# Reading a Winged-Helix Surface with a Three-Helix Minibinder

The surface covered here is a strip of target helix, greasy along part of its length and studded with positive charge elsewhere, together with the loop at the very start of the chain. It belongs to a winged helix-turn-helix transcriptional regulator from Alphaproteobacteria. The binder is a small protein of three helices, and its second helix supplies most of the contact.

Target, winged helix-turn-helix regulator: MLRVAQLKEIAVECPGFRARATARAVTRFFNARFRPLDLTGEQFSLLIGIATAQGTTVAGLAAESGVDATTLSRNVQNLERRKLVRGTGRGRAGKRLELTKTGRRLLEEAVPLWRQAYAELTAALGENRLRSANRAMRAVADAAS

Binder, starting sequence: MSKEYIEILRKEFENHAAEKKRQGMKSEQAILETSLINLIADFDLSLSEIEEIIPVIEKALSS

In silico complex, binder last:
Amino acid sequence: MLRVAQLKEIAVECPGFRARATARAVTRFFNARFRPLDLTGEQFSLLIGIATAQGTTVAGLAAESGVDATTLSRNVQNLERRKLVRGTGRGRAGKRLELTKTGRRLLEEAVPLWRQAYAELTAALGENRLRSANRAMRAVADAAS
Amino acid sequence: MSKEYIEILRKEFENHAAEKKRQGMKSEQAILETSLINLIADFDLSLSEIEEIIPVIEKALSS
Repeated sequence: MLRVAQLKEIAVECPGFRARATARAVTRFFNARFRPLDLTGEQFSLLIGIATAQGTTVAGLAAESGVDATTLSRNVQNLERRKLVRGTGRGRAGKRLELTKTGRRLLEEAVPLWRQAYAELTAALGENRLRSANRAMRAVADAAS
Repeated sequence: MSKEYIEILRKEFENHAAEKKRQGMKSEQAILETSLINLIADFDLSLSEIEEIIPVIEKALSS
């Protein structure tokens, strides 16, 4: 086993371990704020993506987000079971996704919760520091691609 | 660290280890080390805290 100091150094310095830890923390933070709607932060992001992209598919959402198609397909199926999203179209091209009336209404309820969560982060971190953190994460992702 | 905090850390370590096993990682040493690194990063553990938790998580991996 590596020495304790080496384990700590990797945990602090490695962008991979840091990014995954940050993702877990941010996910828990937003999930807690969406709990009154029985909604996860990931489901919120999918509703936004479907609402803003006319006629998108699971493949289109995967391409935009970098999330694998299998994970997105499962999440979309969950939203379809809740009657928040429906698919239209035929064949092997994949269904084109859109929000139902219920899904759009849930999204309208979710946006104020998202804004409150964002305001909490801004109050804790500062708008400039949050913007800089987002830029740095983008830069790391670009360098790794 | 309190006994309650150690138990939280042990459970989170086991969650990380289980996920790596589900993803196909076979090496017990690799599972231990990478899951410990995940735990350190999640909780910002100090050197002394890491030393304190190691025997607990090693026992948790042993049958």

Everything below is computed, not measured: a model supplies the structures, and its confidence in the interface stands in for binding.

In the starting model, the binder's Ile37 sits at the centre, against target residues Leu7, Ile10, Ala11 and Phe17. Binder residues Leu32, Glu33 and Ile54 meet the target's Met1. On the charged side, the binder's Asp42 forms a salt bridge with the target's Arg24, and its Asp44 forms one with the target's Lys8. Each candidate changes one or two binder residues in the parent sequence, meaning the best design so far.

## Helix 2 against Phe17 and its neighbours

The first candidate carries p.Asn38Gly, in the middle of the binder's helix 2. The change is predicted to be severely damaging, and the parent sequence stays. Asn38 rests against the target's Phe17; with glycine, the model no longer finds a placement it trusts. A likely reason is that glycine has no side chain to offer Phe17.

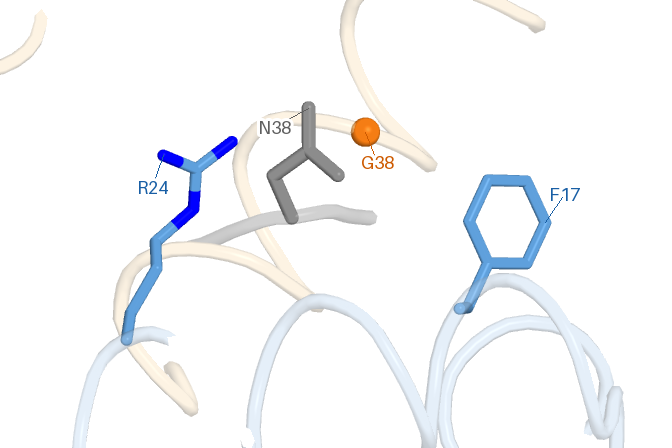
p.Asn38Gly on the binder, with the target's Phe17 and Arg24; the old side chain is gray, the new one orange and the target's residues blue. These views use one predicted model apiece and draw its polar contacts as dashes; the description keeps to bonds found in a majority of the models.

Next come p.Glu33Asp and p.Ile37Glu together, both on helix 2. Computed binding goes down steeply, so neither is kept. In the parent sequence, Glu33 touches the target's Met1 and its side chain hydrogen-bonds to the backbone of Leu2, while Ile37 fills the greasy centre. The new contacts cannot be read with any confidence. Placing a charge among Leu7, Ile10, Ala11 and Phe17 probably hurts, though the pair leaves each change's share unknown.

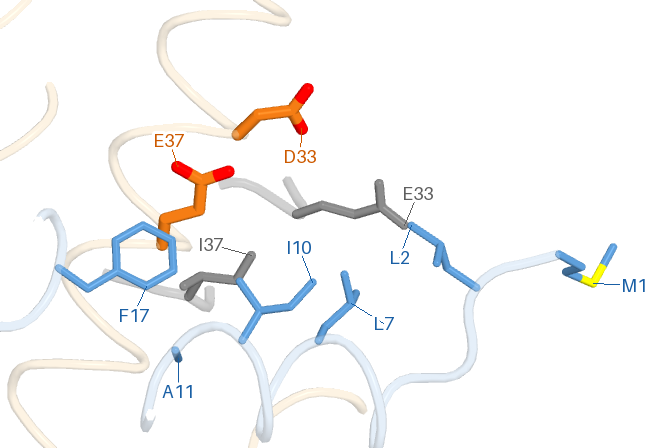
p.Ile37Glu and p.Glu33Asp on the binder, with the target's Met1, Leu2, Leu7, Ile10, Ala11 and Phe17.

A gentler swap at the same central position, p.Ile37Leu, is paired with p.Ser46Gln in the loop after helix 2. This candidate too is predicted to be strongly damaging, and the parent sequence is unchanged. Leucine is as greasy as isoleucine and about the same size, and Ser46 has only a marginal contact with the target's Lys8. The old contacts do not explain so large a drop, and the model gives no dependable new ones.

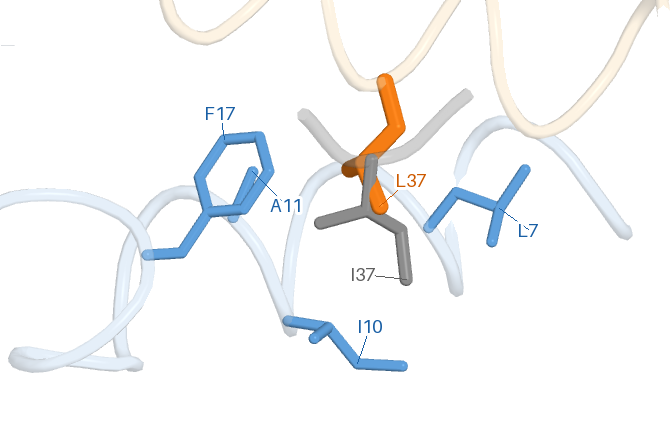
p.Ile37Leu on the binder, with the target's Leu7, Ile10, Ala11 and Phe17.

## The Met1 end and position 38

At the end of helix 2 near the target's first residues, a candidate combines p.Gln29Glu with p.Leu32Ile. The pair is predicted to be tolerated: computed binding is about level, and the parent sequence is retained. Glu29 gains a side-chain hydrogen bond to the backbone of the target's Met1, but Ile32 loses the steady contact Leu32 had there. Elsewhere, the binder's Leu36 lets go of the target's Leu7 and Ile54 lets go of Met1, while Glu33 picks up Leu2. The new hydrogen bond may roughly pay for the lost greasy contact.

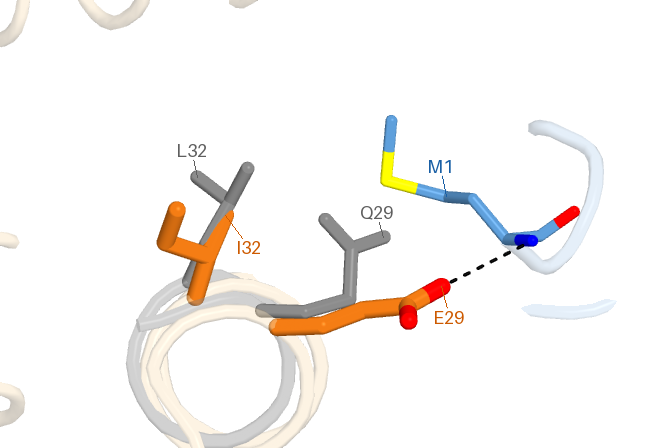
p.Gln29Glu and p.Leu32Ile on the binder, with the target's Met1.

Position 38 returns with p.Asn38Glu as the only change. Computed binding goes up, and this candidate becomes the parent sequence. Glu38 still rests against the target's Phe17, just as Asn38 did, so the listed contact is the same. What differs is the charge: a negative side chain probably suits a neighbourhood that holds the target's Arg20 and Arg24, even though no salt bridge from Glu38 appears in this model.

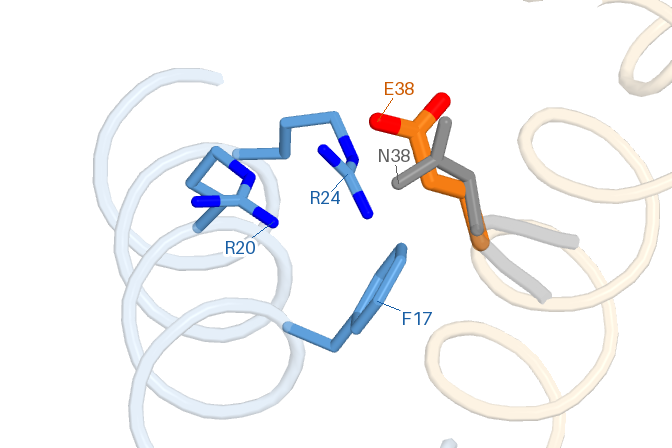
p.Asn38Glu on the binder, with the target's Phe17, Arg20 and Arg24.

## Across helix 2, from the greasy face to Arg24

With Glu38 in place, the next candidate brings p.Glu33Leu and p.Ala41Met. The two are predicted to be very damaging together, and the parent sequence holds. Glu33 gives up an acid that hydrogen-bonds to the backbone of the target's Leu2, and Ala41 is a small residue lying against the target's Ala11. The model offers no reliable view of the replacements. Methionine may simply be too large for the space beside Ala11, but the loss of Glu33 is an equally open explanation.

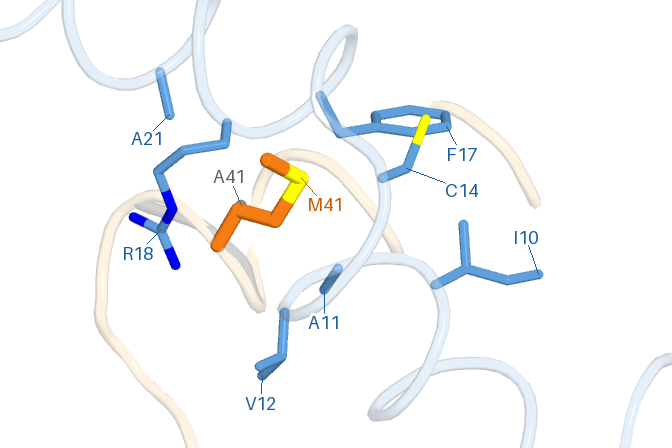
p.Ala41Met on the binder, laid onto the earlier design's pose, with the target's Ile10, Ala11, Val12, Cys14, Phe17, Arg18 and Ala21.

Another pair, p.Ile40Ser and p.Asp42Leu, changes a greasy residue to a polar one and an acid to a greasy one. Computed binding falls a long way, and the changes are dropped. Ile40 contacts the target's Leu7, Lys8 and Ala11, while Asp42 makes the salt bridge with Arg24. No trustworthy contacts emerge for Ser40 or Leu42. Each swap appears mismatched to its surroundings, and the pair cannot say which matters more.

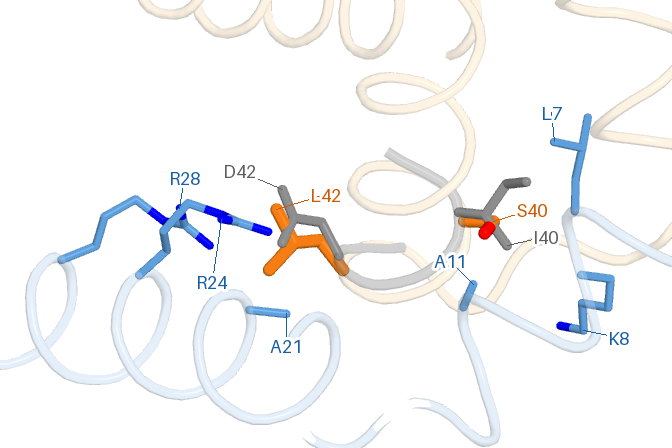
p.Asp42Leu and p.Ile40Ser on the binder, laid onto the earlier design's pose, with the target's Leu7, Lys8, Ala11, Ala21, Arg24 and Arg28.

The acids themselves are next, with p.Glu38His and p.Asp42Asn in one candidate. It is predicted to be heavily damaging, leaving the parent sequence as it is. Before the changes, Glu38 lies against the target's Phe17 and Asp42 pairs with Arg24; afterwards the model is unsure where the binder sits. The likely cause is the loss of negative charge facing the target's arginines, with the two positions' shares unresolved.

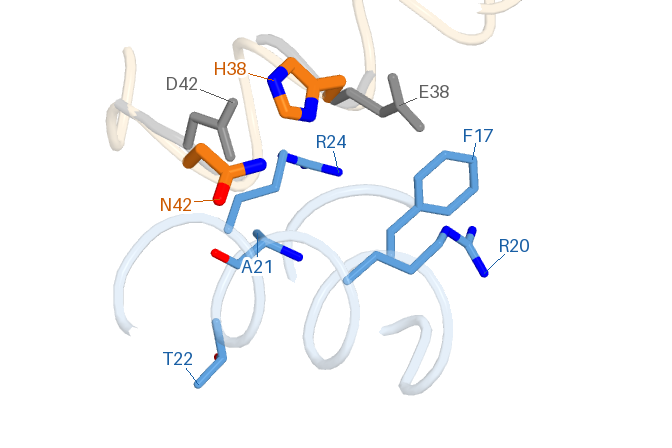
p.Glu38His and p.Asp42Asn on the binder, laid onto the earlier design's pose, with the target's Phe17, Arg20, Ala21, Thr22 and Arg24.

A further candidate pairs p.Glu33Ala with p.Asp42Gln. Computed binding again drops sharply, and the parent sequence continues. Alanine cannot make the hydrogen bond that Glu33's side chain gives to Leu2's backbone, and uncharged glutamine cannot form Asp42's salt bridge with the target's Arg24. Either loss could plausibly contribute, but the predicted placement is too uncertain to show what replaces them.

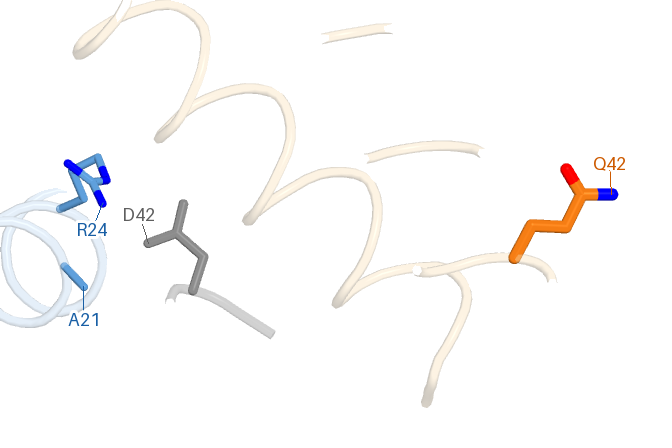
p.Asp42Gln on the binder, laid onto the earlier design's pose, with the target's Ala21 and Arg24.

## Helix 3 over Val4 and Lys8

Attention shifts to p.Lys26Thr, in the loop before helix 2, and p.Leu47Glu, on helix 3. Together they are predicted to be advantageous, and both enter the parent sequence. Residue 26 has no steady target contact before or after. Leu47 lies against the target's Val4 and Lys8; Glu47 keeps both and adds Ala5. An acid beside Lys8 is a plausible benefit, although no salt bridge is seen there. Elsewhere, the binder's Glu38 gains a salt bridge with the target's Arg20, Ala41 loses Ala11, and the binder's Lys20 comes near Arg20, a pairing of like charges. The gain belongs to the pair, since neither change is tested alone.

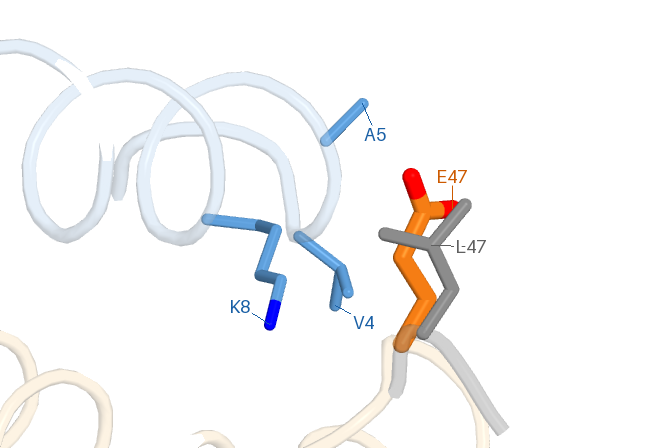
p.Leu47Glu on the binder, with the target's Val4, Ala5 and Lys8.

## The central contact and its flanks

From this new parent sequence, in which Glu38 pairs with both Arg20 and Arg24 of the target, a candidate makes p.Ile37Thr and p.Asp42Glu. Computed binding goes down, so they are not carried forward. Thr37 still meets the target's Ile10, Ala11 and Phe17 but loses Leu7. Glu42 keeps the salt bridge with Arg24 and adds one with Arg28, and the binder's Ala41 gains contact with Ala11 and Phe17. Since the charged contacts grow, the smaller, more polar Thr37 is the likelier weakness, though the pairing prevents certainty.

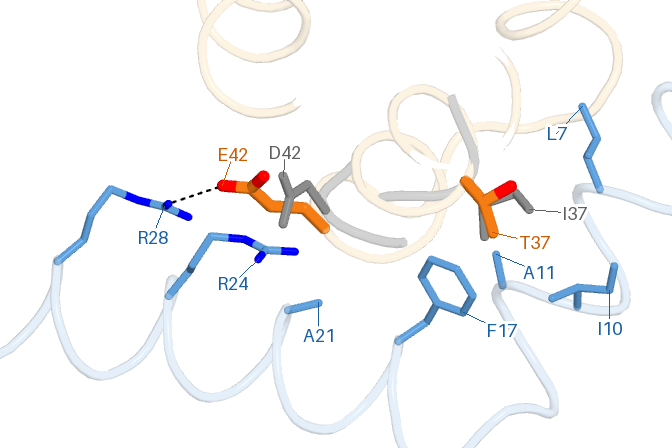
p.Ile37Thr and p.Asp42Glu on the binder, with the target's Leu7, Ile10, Ala11, Phe17, Ala21, Arg24 and Arg28.

On helix 1, p.His16Glu is made alone. It is predicted to be damaging, and histidine stays. His16 lies against the target's Arg24, whereas Glu16 hardly reaches it. Glu38 also loses its salt bridge with Arg24, and the binder's Lys20 moves out of range of Arg20. Opposite charge alone would favour glutamate here, so the lost contact with Arg24 seems the better explanation.

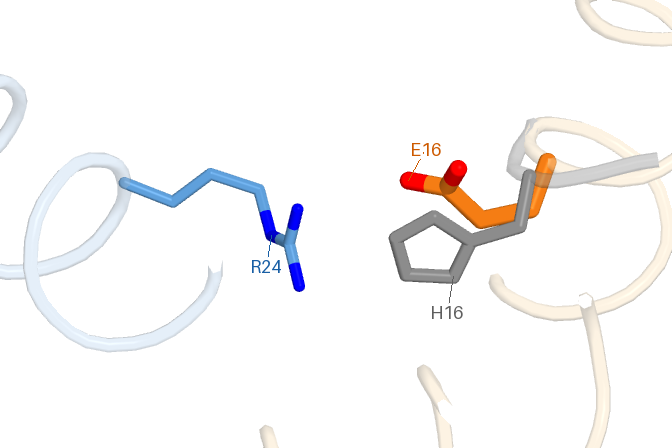
p.His16Glu on the binder, with the target's Arg24.

Two greasy residues on helix 2 shrink together in p.Leu32Val and p.Leu36Ala. Computed binding goes down, and the parent sequence is kept. Val32 holds on to the target's Met1, but Ala36 no longer has a steady partner where Leu36 met Leu7. The binder's Glu33 gains Leu2 and its Glu58 gains Met1, while Ile54 loses Met1 and Glu38 loses its salt bridge with Arg24. Alanine is probably too small to cover Leu7.

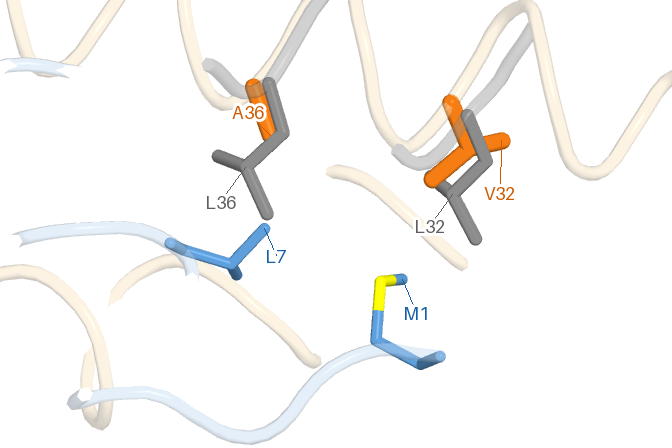
p.Leu32Val and p.Leu36Ala on the binder, with the target's Met1 and Leu7.

The opposite move at that position, p.Leu36Phe, enlarges the side chain. It too is predicted to be damaging and is set aside. Phe36 keeps the target's Leu7 and adds Met1, and the binder's Ala41 regains Ala11, so greasy contact actually grows. Against that, Glu38 loses its salt bridge with Arg24. The bulkier ring may cost more in that charged pairing than it earns at Met1.

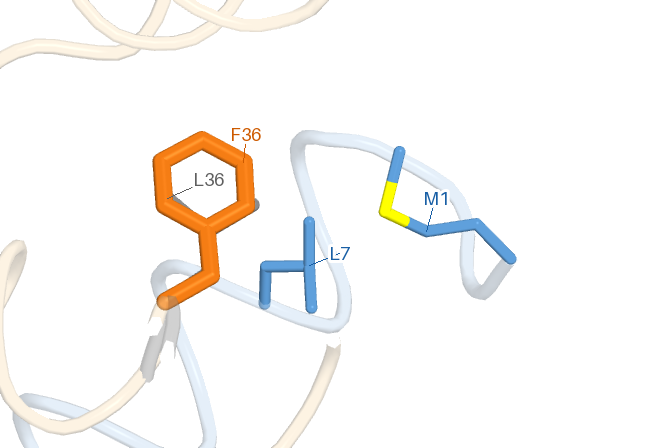
p.Leu36Phe on the binder, with the target's Met1 and Leu7.

Neighbouring positions change in p.Ile37Val and p.Glu38Trp. The candidate is predicted to be severely damaging, and the parent sequence remains. Valine is a slightly smaller greasy residue, while tryptophan replaces the acid that touches Phe17 and pairs with the target's two arginines. No confident contacts can be assigned to either newcomer. Losing the charge at position 38 is the more obvious fault, but the candidate does not isolate it.

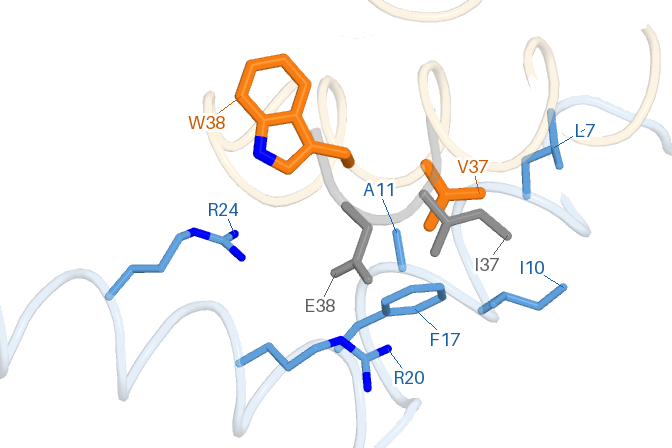
p.Ile37Val and p.Glu38Trp on the binder, with the target's Leu7, Ile10, Ala11, Phe17, Arg20 and Arg24.

## Helix 3 again, and the arginine side

Back on helix 3, p.Glu47Pro and p.Glu51Ile arrive together. Computed binding plunges, and both glutamates stay. Glu47 touches the target's Val4, Ala5 and Lys8, and Glu51 touches Val4; the changed version has no placement the model stands behind. Proline fits poorly within a helix, which may be reason enough, but Ile51 cannot be judged separately.

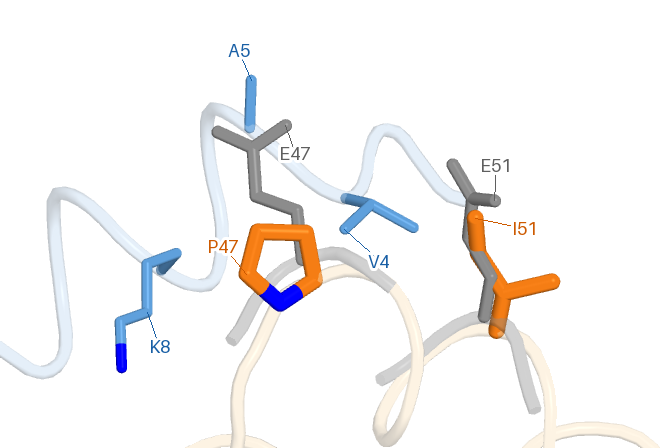
p.Glu47Pro and p.Glu51Ile on the binder, with the target's Val4, Ala5 and Lys8.

A subtler test of the acid on helix 2 is p.Glu38Asp. It is predicted to be tolerated, with computed binding essentially unchanged, and glutamate remains in the parent sequence. Asp38 still touches Phe17 and holds its salt bridge with the target's Arg24, but loses the one with Arg20. The binder's Thr34 gains Phe17, and Lys20 no longer crowds Arg20. Keeping the negative charge probably accounts for the small effect.

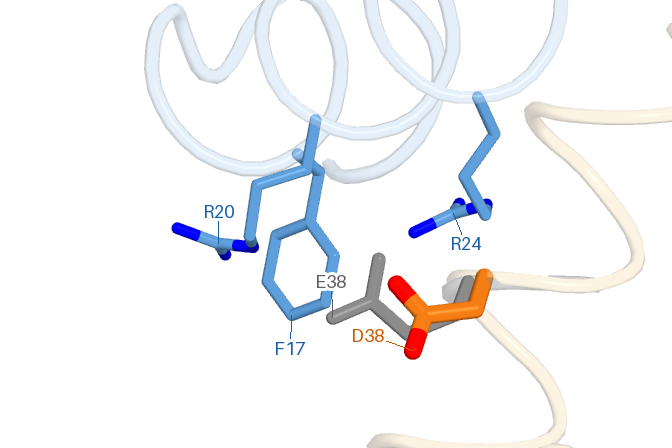
p.Glu38Asp on the binder, with the target's Phe17, Arg20 and Arg24.

Helix 1 is revisited with p.His16Phe. This change is also predicted to be tolerated, making no real difference, so histidine is retained. Phe16 lies against the target's Arg24 much as His16 does. One aromatic ring appears able to stand in for another here.

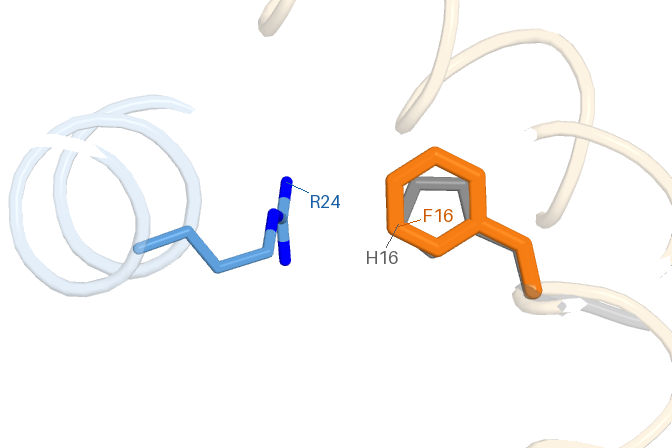
p.His16Phe on the binder, with the target's Arg24.

The next candidate joins p.Glu38Ile on helix 2 to p.Ile54Leu on helix 3. It is predicted to be highly damaging, and neither change is adopted. Glu38 gives up its charge beside the target's arginines, while Ile54, which meets Met1, becomes a similar greasy residue. The model settles on no convincing arrangement. The lost charge is the likelier problem, but the two changes are not separated.

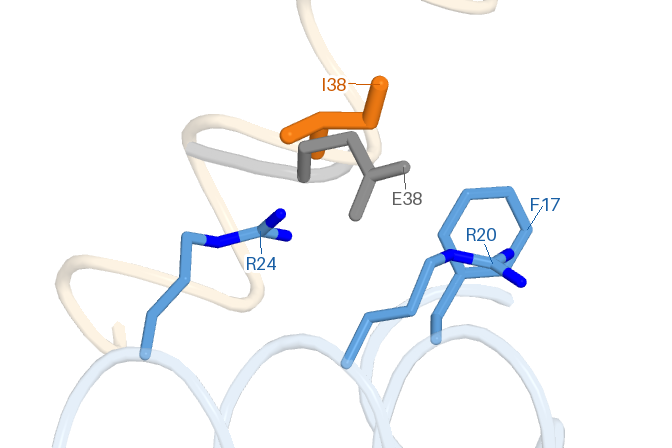
p.Glu38Ile on the binder, with the target's Phe17, Arg20 and Arg24.

The best design overall is therefore the parent sequence carrying p.Asn38Glu, p.Lys26Thr and p.Leu47Glu. Its computed binding is far above that of the starting sequence, and its modelled interface is confident.

Binder, best sequence: MSKEYIEILRKEFENHAAEKKRQGMTSEQAILETSLIELIADFDLSESEIEEIIPVIEKALSS

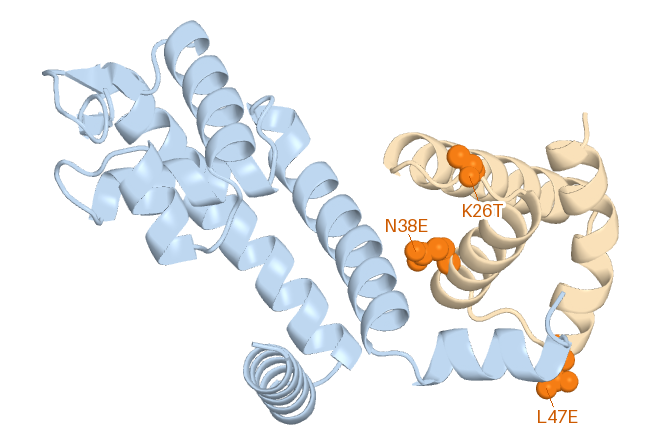
The whole complex, target pale blue and binder pale orange, with the side chains that differ from the starting sequence as orange spheres.

## What this target wants from a binder

The predictions favor a greasy core flanked by acids. At the core, binder position 37 faces the target's Leu7, Ile10, Ala11 and Phe17, and isoleucine is the safest choice: glutamate, leucine, threonine and valine all accompany losses, though always alongside another change. Position 36 favors leucine over Leu7. Phenylalanine alone does worse there, and alanine does worse in company. Ile40 looks worth keeping on similar grounds, with only a paired test behind it.

Toward the target's arginines, position 38 wants a negative charge. Glutamate improves on asparagine and aspartate holds level, whereas glycine alone, and histidine, tryptophan or isoleucine in pairs, go with steep losses. Asp42 pairs with Arg24, and every candidate that removes its charge falls sharply, again in company. Position 16 favors an aromatic ring against Arg24; histidine and phenylalanine serve equally, and glutamate does not.

Near the start of the target chain, Glu33 is best left alone, since every candidate that alters it does badly, though never by that change alone. Over Val4 and Lys8, glutamate at position 47 belongs to a favorable pair, while proline belongs to a damaging one. Asp44, Leu45 and Ile50 also make contacts but are never varied, so their importance remains open.

The predictions advise against charge in the greasy centre, loss of acids facing the arginines, and proline within helix 3. They also warn that extra contact is not enough: Phe36 touches more of the target and still scores as a weaker binder.